# Nanobody design against a Chitinophagaceae PKD domain-containing protein

This site asks a binder to cover grease and accommodate charge in the same small space. On a PKD domain-containing protein from Chitinophagaceae, a helical stretch sets aliphatic side chains right beside acidic ones, with a strand rich in small hydroxyl-bearing residues and a short loop nearby.

Target sequence (possibly one domain of the full protein): MLAAIATISSCSKAIDCVLEGATTSISATKDASNVKQYTFKPGYLGSHSVSTVDWDFGDGQKTTTTGVASVVHTYATAGTKQVKATIKIKNKNKTCSAMPQKAVEVQ

Starting nanobody (VHH): QVQLVESGGGLVQAGGSLRLSCAASGITFPINQMAWYRQDPGKQRALVARILRAGLTDYDDSVKGRFTISRDNAKNTVHLQMNSLKPEDTAVYYCNAVVVDENKKYWGQGTQVTVSS

All structures and outcomes here are computed predictions, with no laboratory measurement behind them. Residues are numbered sequentially along each chain, not by an antibody scheme.

At the start, the binder's CDR2 lies against the target helix. Arg50 forms a salt bridge with target Glu20 and joins Leu52, Leu56 and Asp58 around target Leu19. In CDR3, Val98, Val100 and Lys105 between them cover target Thr23 and Leu45. Each variant is built on and compared with the template, meaning the best design up to that point.

## N103F

The binder's Asn103, in CDR3, only grazes target Gly43 and Leu45. With N103F, predicted binding is essentially unchanged. The new ring rests against Ile26 and Ser27 on the target strand, but this extra contact brings no evident gain, and the starting design remains the template.

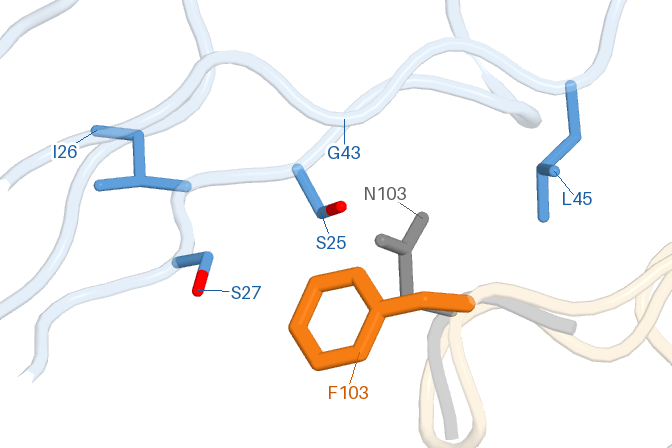
N103F near target Ser25, Ile26, Ser27, Gly43 and Leu45, with the old side chain gray, the new one orange and target residues blue. Dashes in these pictures mark polar contacts in a single prediction; the text follows the consensus of the predictions, so the two can differ.

## Q33R

In CDR1, the binder's Gln33 brushes target Leu19 and Thr23. The Q33R variant is predicted to bind better and becomes the template. Arg33 makes only light contact, with target Leu45 and Ser47, and forms no salt bridge. Its positive charge may suit the acidic helix from a distance, though the contacts alone do not explain the gain.

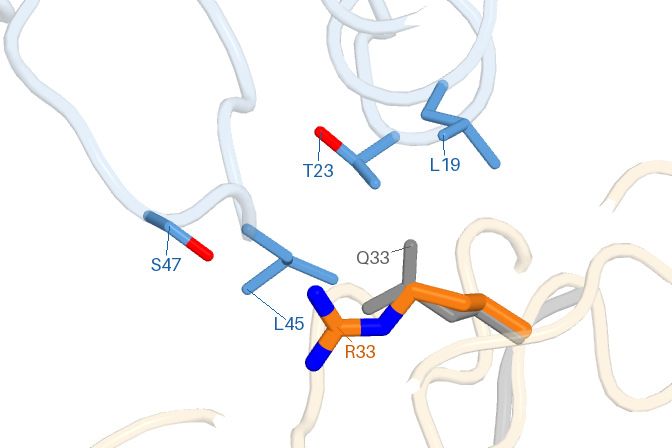
Q33R with target Leu19, Thr23, Leu45 and Ser47.

## L52I, L56I and N103F

Binder Leu52 sits against target Leu19 and Ala22, and Leu56 against Ile15, Val18 and Leu19. Asn103 skims target Ser25 and the stretch from Gly43 to Leu45. Predicted binding is stronger with L52I, L56I and N103F together, and all three carry forward.

Ile52 keeps the same partners, while Ile56 touches its partners more lightly. Phe103 again settles on target Ile26 and Ser27, and binder Val100 gains contact with Ser25. The branched isoleucines may seat CDR2 in a way that lets CDR3 meet the strand better, but the credit cannot be assigned to any one change.

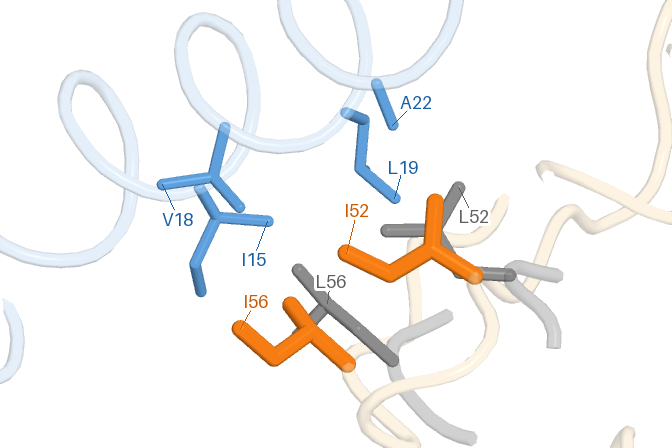
L52I and L56I with target Ile15, Val18, Leu19 and Ala22.

## N32G

N32G removes a CDR1 side chain that makes only glancing contact with target Ala22. The variant is predicted to bind far worse and is dropped. No reliable pose emerges, so there are no new contacts to read. The lost contact seems too small to be the cause; glycine may instead loosen the loop next to the binder's Arg33.

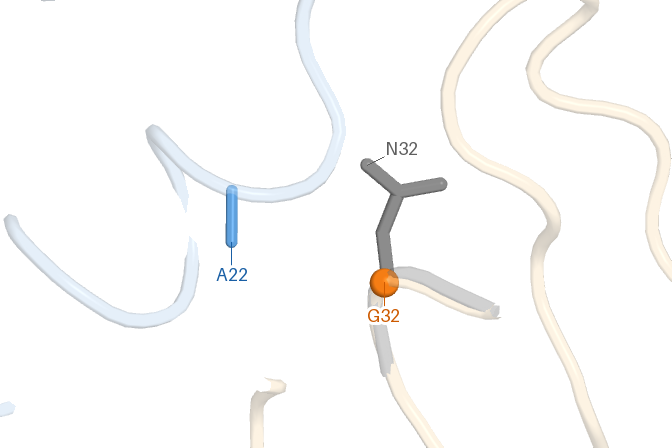
N32G, laid onto the template's pose, beside target Ala22.

## F103Y

The binder's Phe103 lies on target Ile26 and Ser27, and F103Y adds a hydroxyl to the tip of its ring. Predicted binding is far weaker, so phenylalanine stays. The variant cannot be placed on the target with confidence. One possibility is that the rigid ring drives the hydroxyl into a spot with too little room or no hydrogen-bond partner.

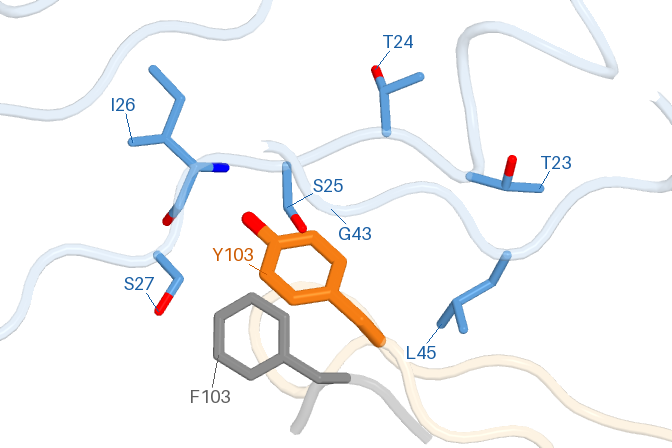
F103Y, laid onto the template's pose, with target Thr23 through Ser27, Gly43 and Leu45.

## T57S

Thr57, in the binder's CDR2, lies at the fringe of target Ile15 and Leu19. T57S trims away its methyl group and keeps the hydroxyl. This variant is predicted to bind better and takes over as the template. Ser57 makes the same faint contacts, so they offer no explanation. Losing the branch might let the backbone adjust between the binder's Ile56 and Asp58.

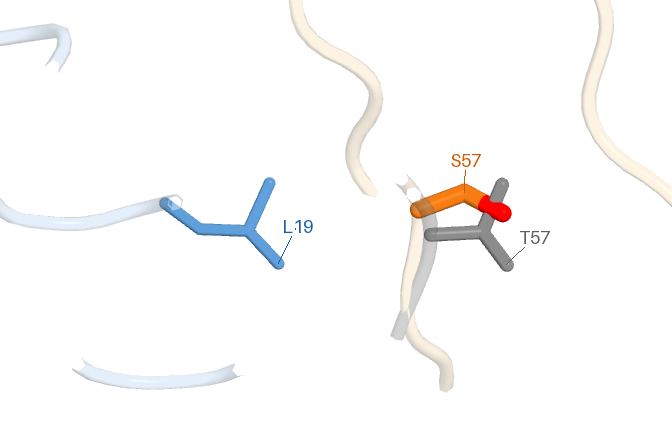
T57S beside target Leu19.

## R50G, I52V and F103R

In the template, binder Arg50 forms salt bridges with target Asp16 and Glu20 while leaning on Leu19. Ile52 covers target Leu19 and Ala22, and Phe103 covers Ile26 and Ser27. Combining R50G, I52V and F103R makes predicted binding weaker, and none is kept.

Gly50 loses the salt bridges and hardly reaches Leu19, Arg103 only skims Ser27 and Leu45, and binder Lys105 comes off Leu45. There are gains too: Val52 and Ile56 pick up target Val18, and Arg33 closes onto Leu19 and Thr23. These apparently fail to repay the lost charge pairing and ring contact, although the individual changes cannot be separated.

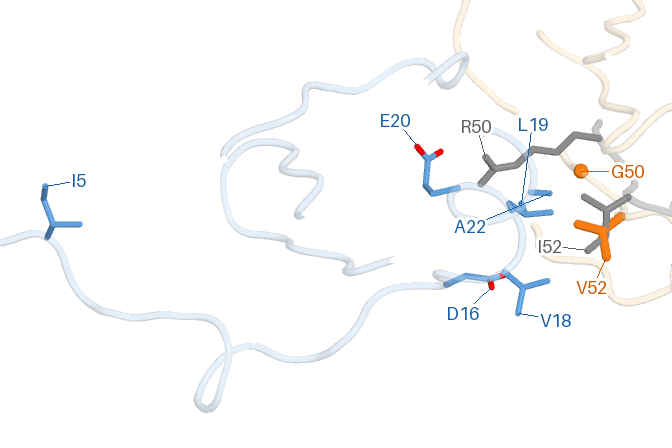
R50G and I52V with target Ile5, Asp16, Val18, Leu19, Glu20 and Ala22.

## F103W

F103W puts a larger, double ring where the binder's Phe103 meets target Ile26 and Ser27. The result is predicted to bind far worse, and the template stands. As with tyrosine, no dependable pose is found. Since the smaller asparagine is tolerated in earlier designs, the space here may simply not admit a rigid ring larger than that of phenylalanine.

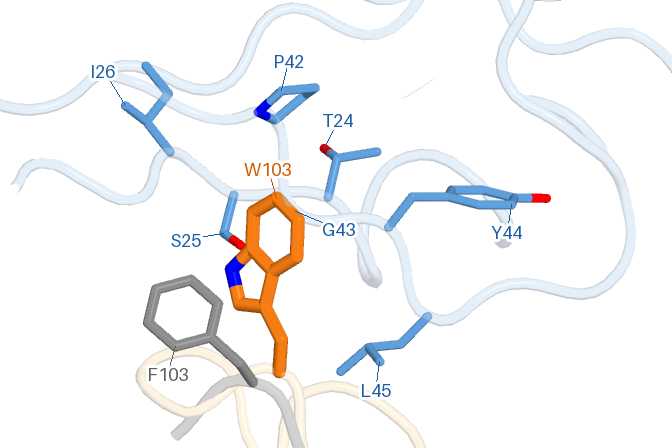
F103W, laid onto the template's pose, with target Thr24 through Ile26 and Pro42 through Leu45.

## R50S, V100T and F103S

R50S, V100T and F103S each install a small hydroxyl-bearing residue. They replace the binder arginine that spans target Asp16, Leu19 and Glu20, the valine on Thr23 and Ser25, and the ring on Ile26 and Ser27. Predicted binding becomes much weaker, and the set is discarded. The binder's position is left uncertain. Giving up charge pairing at the helix and nonpolar surface at the strand at once is a plausible cause, with each change's share unknown.

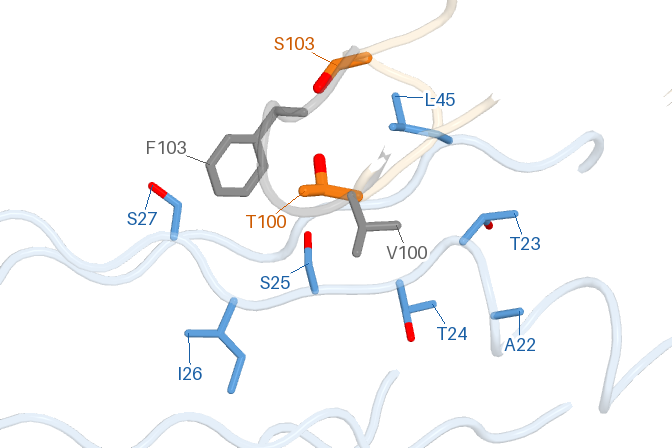
V100T and F103S, laid onto the template's pose, with target Ala22 through Ser27 and Leu45.

## R33E

Binder Arg33 now lightly touches target Thr23 and Ser47, and R33E reverses its charge. With glutamate the design is predicted to bind far worse, so arginine is retained. Glu33 grazes target Leu19 and Thr23, much as the original glutamine does. The order of preference is positive, then neutral, then negative, which suggests a longer-range electrostatic effect, perhaps from target Asp16 and Glu20.

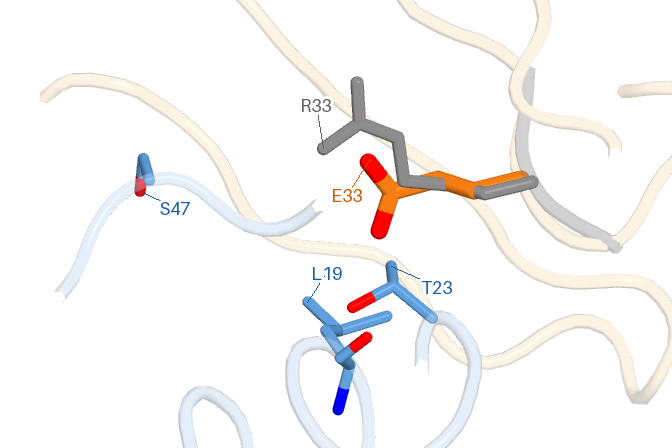
R33E with target Leu19, Thr23 and Ser47.

## I52M, D58G and F103Y

Binder Ile52 rests on target Leu19 and Ala22, Asp58 rests on Leu19 close to the like-charged Asp16, and Phe103 lies on Ile26 and Ser27. For I52M, D58G and F103Y together, predicted binding is far weaker, and the template is unchanged. No trustworthy pose results. F103Y does comparable damage alone and could account for this, so the variant says little about the other two changes.

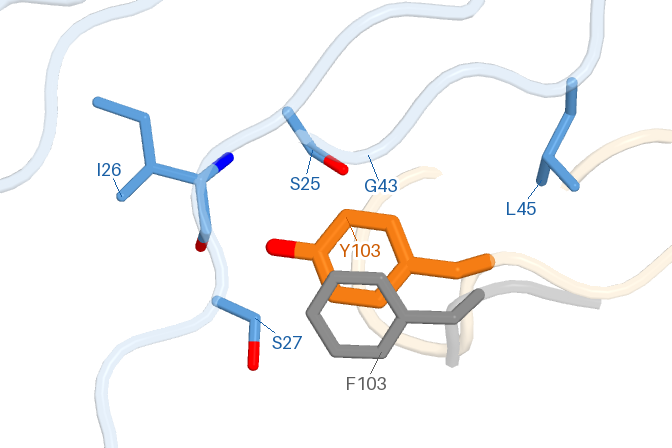
F103Y, laid onto the template's pose, with target Ser25, Ile26, Ser27, Gly43 and Leu45.

## V99K

The binder's Val99 has only marginal contact with target Leu45. V99K is predicted to bind much worse and is not adopted. The variant has no well-defined pose, and so minor a contact does not explain why. Valine favors an extended backbone and may help hold its neighbors Val98 and Val100 toward the target, a job that a long, charged lysine could do poorly.

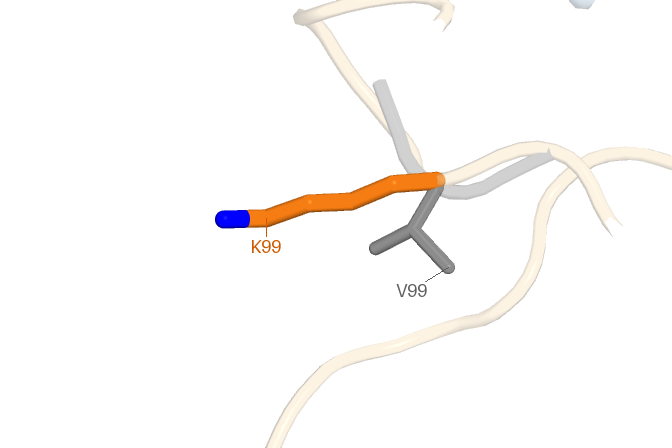
V99K, laid onto the template's pose, with no target residue close enough to draw.

## R50Y, I56G and K105A

Binder Arg50 pairs with target Asp16 and Glu20 and shares Leu19 with Ile56, while Lys105 lies against Leu45. Under R50Y, I56G and K105A, predicted binding is far weaker, and all three are left behind. The complex cannot be modelled confidently. Tyrosine cannot form salt bridges, and glycine and alanine offer little to cover the target's leucines, so any or all of the changes could be responsible.

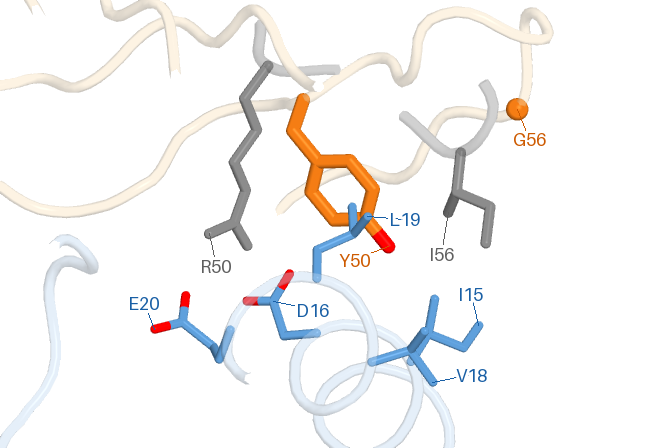
R50Y and I56G with target Ile15, Asp16, Val18, Leu19 and Glu20.

## R50K

R50K keeps the positive charge with which the binder's Arg50 engages target Asp16 and Glu20, alongside Leu19. The variant is predicted to bind far worse, and Arg50 stays.

Lys50 retains the salt bridges and the Leu19 contact, and binder Arg33 even firms up against Thr23, so the contacts do not account for the loss. Arginine's broad, flat guanidinium may span the acids with better geometry than lysine's compact amine. That inference is tentative, because the earlier variant with glycine here, amid other changes, suffers less.

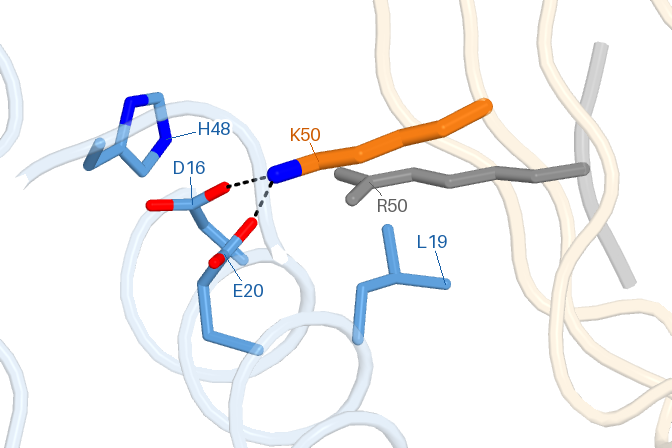
R50K with target Asp16, Leu19, Glu20 and His48.

## I56D

Binder Ile56 lies against target Leu19, and I56D replaces that hydrocarbon with a carboxylate. Predicted binding is much weaker, so isoleucine remains. Asp56 finds no lasting contact with the target, and binder Phe103 shifts from Ile26 and Ser27 to Gly43 and Leu45. An acid probably fits poorly against a greasy patch on an already acidic helix, and the shift in CDR3 suggests that the whole binder sits differently.

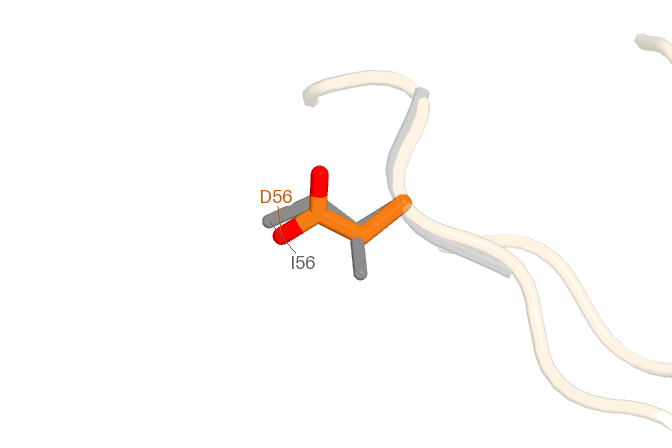
I56D, with the template binder laid onto the variant's pose and no target residue close enough to draw.

## D58G

The binder's Asp58 presses against target Leu19 while sitting near Asp16, a potentially repulsive pairing. On its own, D58G is predicted to bind worse and is not carried forward. Gly58 removes the like charge but keeps only a trace of the Leu19 contact. The lost packing, or a more flexible backbone, seems to outweigh any electrostatic relief.

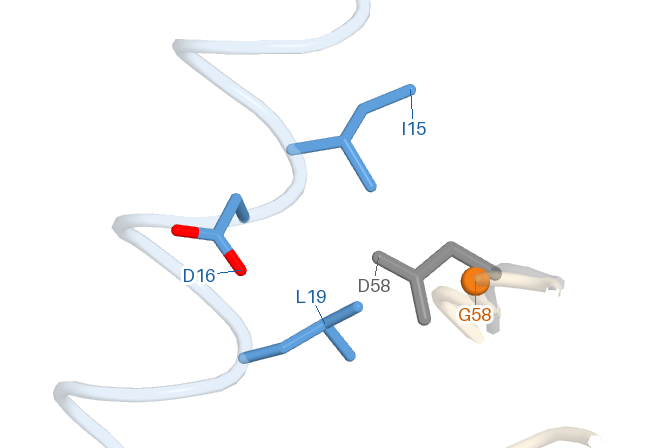
D58G with target Ile15, Asp16 and Leu19.

## What this target wants from a binder

The best design overall is the template formed at T57S, carrying Q33R, L52I, L56I, T57S and N103F. It is predicted to bind far better than the starting nanobody, and its interface is modelled with confidence.

Final sequence: QVQLVESGGGLVQAGGSLRLSCAASGITFPINRMAWYRQDPGKQRALVARIIRAGISDYDDSVKGRFTISRDNAKNTVHLQMNSLKPEDTAVYYCNAVVVDEFKKYWGQGTQVTVSS

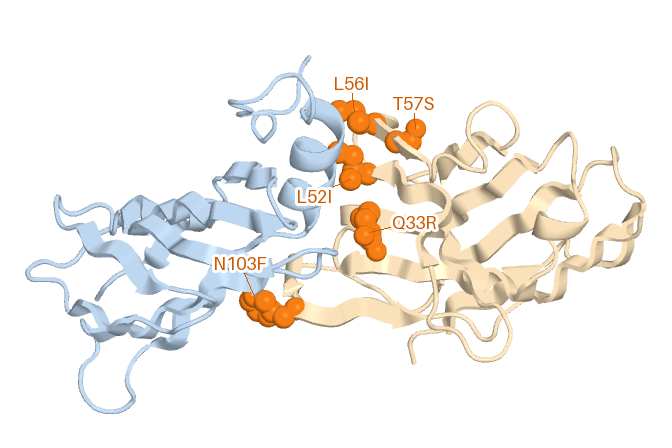
The final complex, with the target pale blue, the binder pale orange and side chains that differ from the start as orange spheres.

At the helix, the predictions favor surrounding target Leu19 while pairing with Asp16 and Glu20. Binder Arg50 does both, and lysine is a poor substitute despite its charge. Aliphatic residues at binder positions 52 and 56, isoleucines in the best design, cover Leu19, with Ile52 also reaching Ala22. Asp58 adds to that cover and does better than glycine, even beside a target acid.

At the strand and loop, the favored design sets binder Val98, Val100 and Lys105 over target Thr23, Ser25 and Leu45, though none of these positions is tested alone. Phe103 lies on Ile26 and Ser27; it is neutral when introduced by itself, but leaves no apparent room for tyrosine or tryptophan.

Lightly touching positions matter as well, with the predictions favoring arginine at binder position 33, serine at 57, and the original Asn32 and Val99. They argue against acids at 33 or 56, glycine at 32 or 58, lysine at 99, and stripping several interface side chains at once.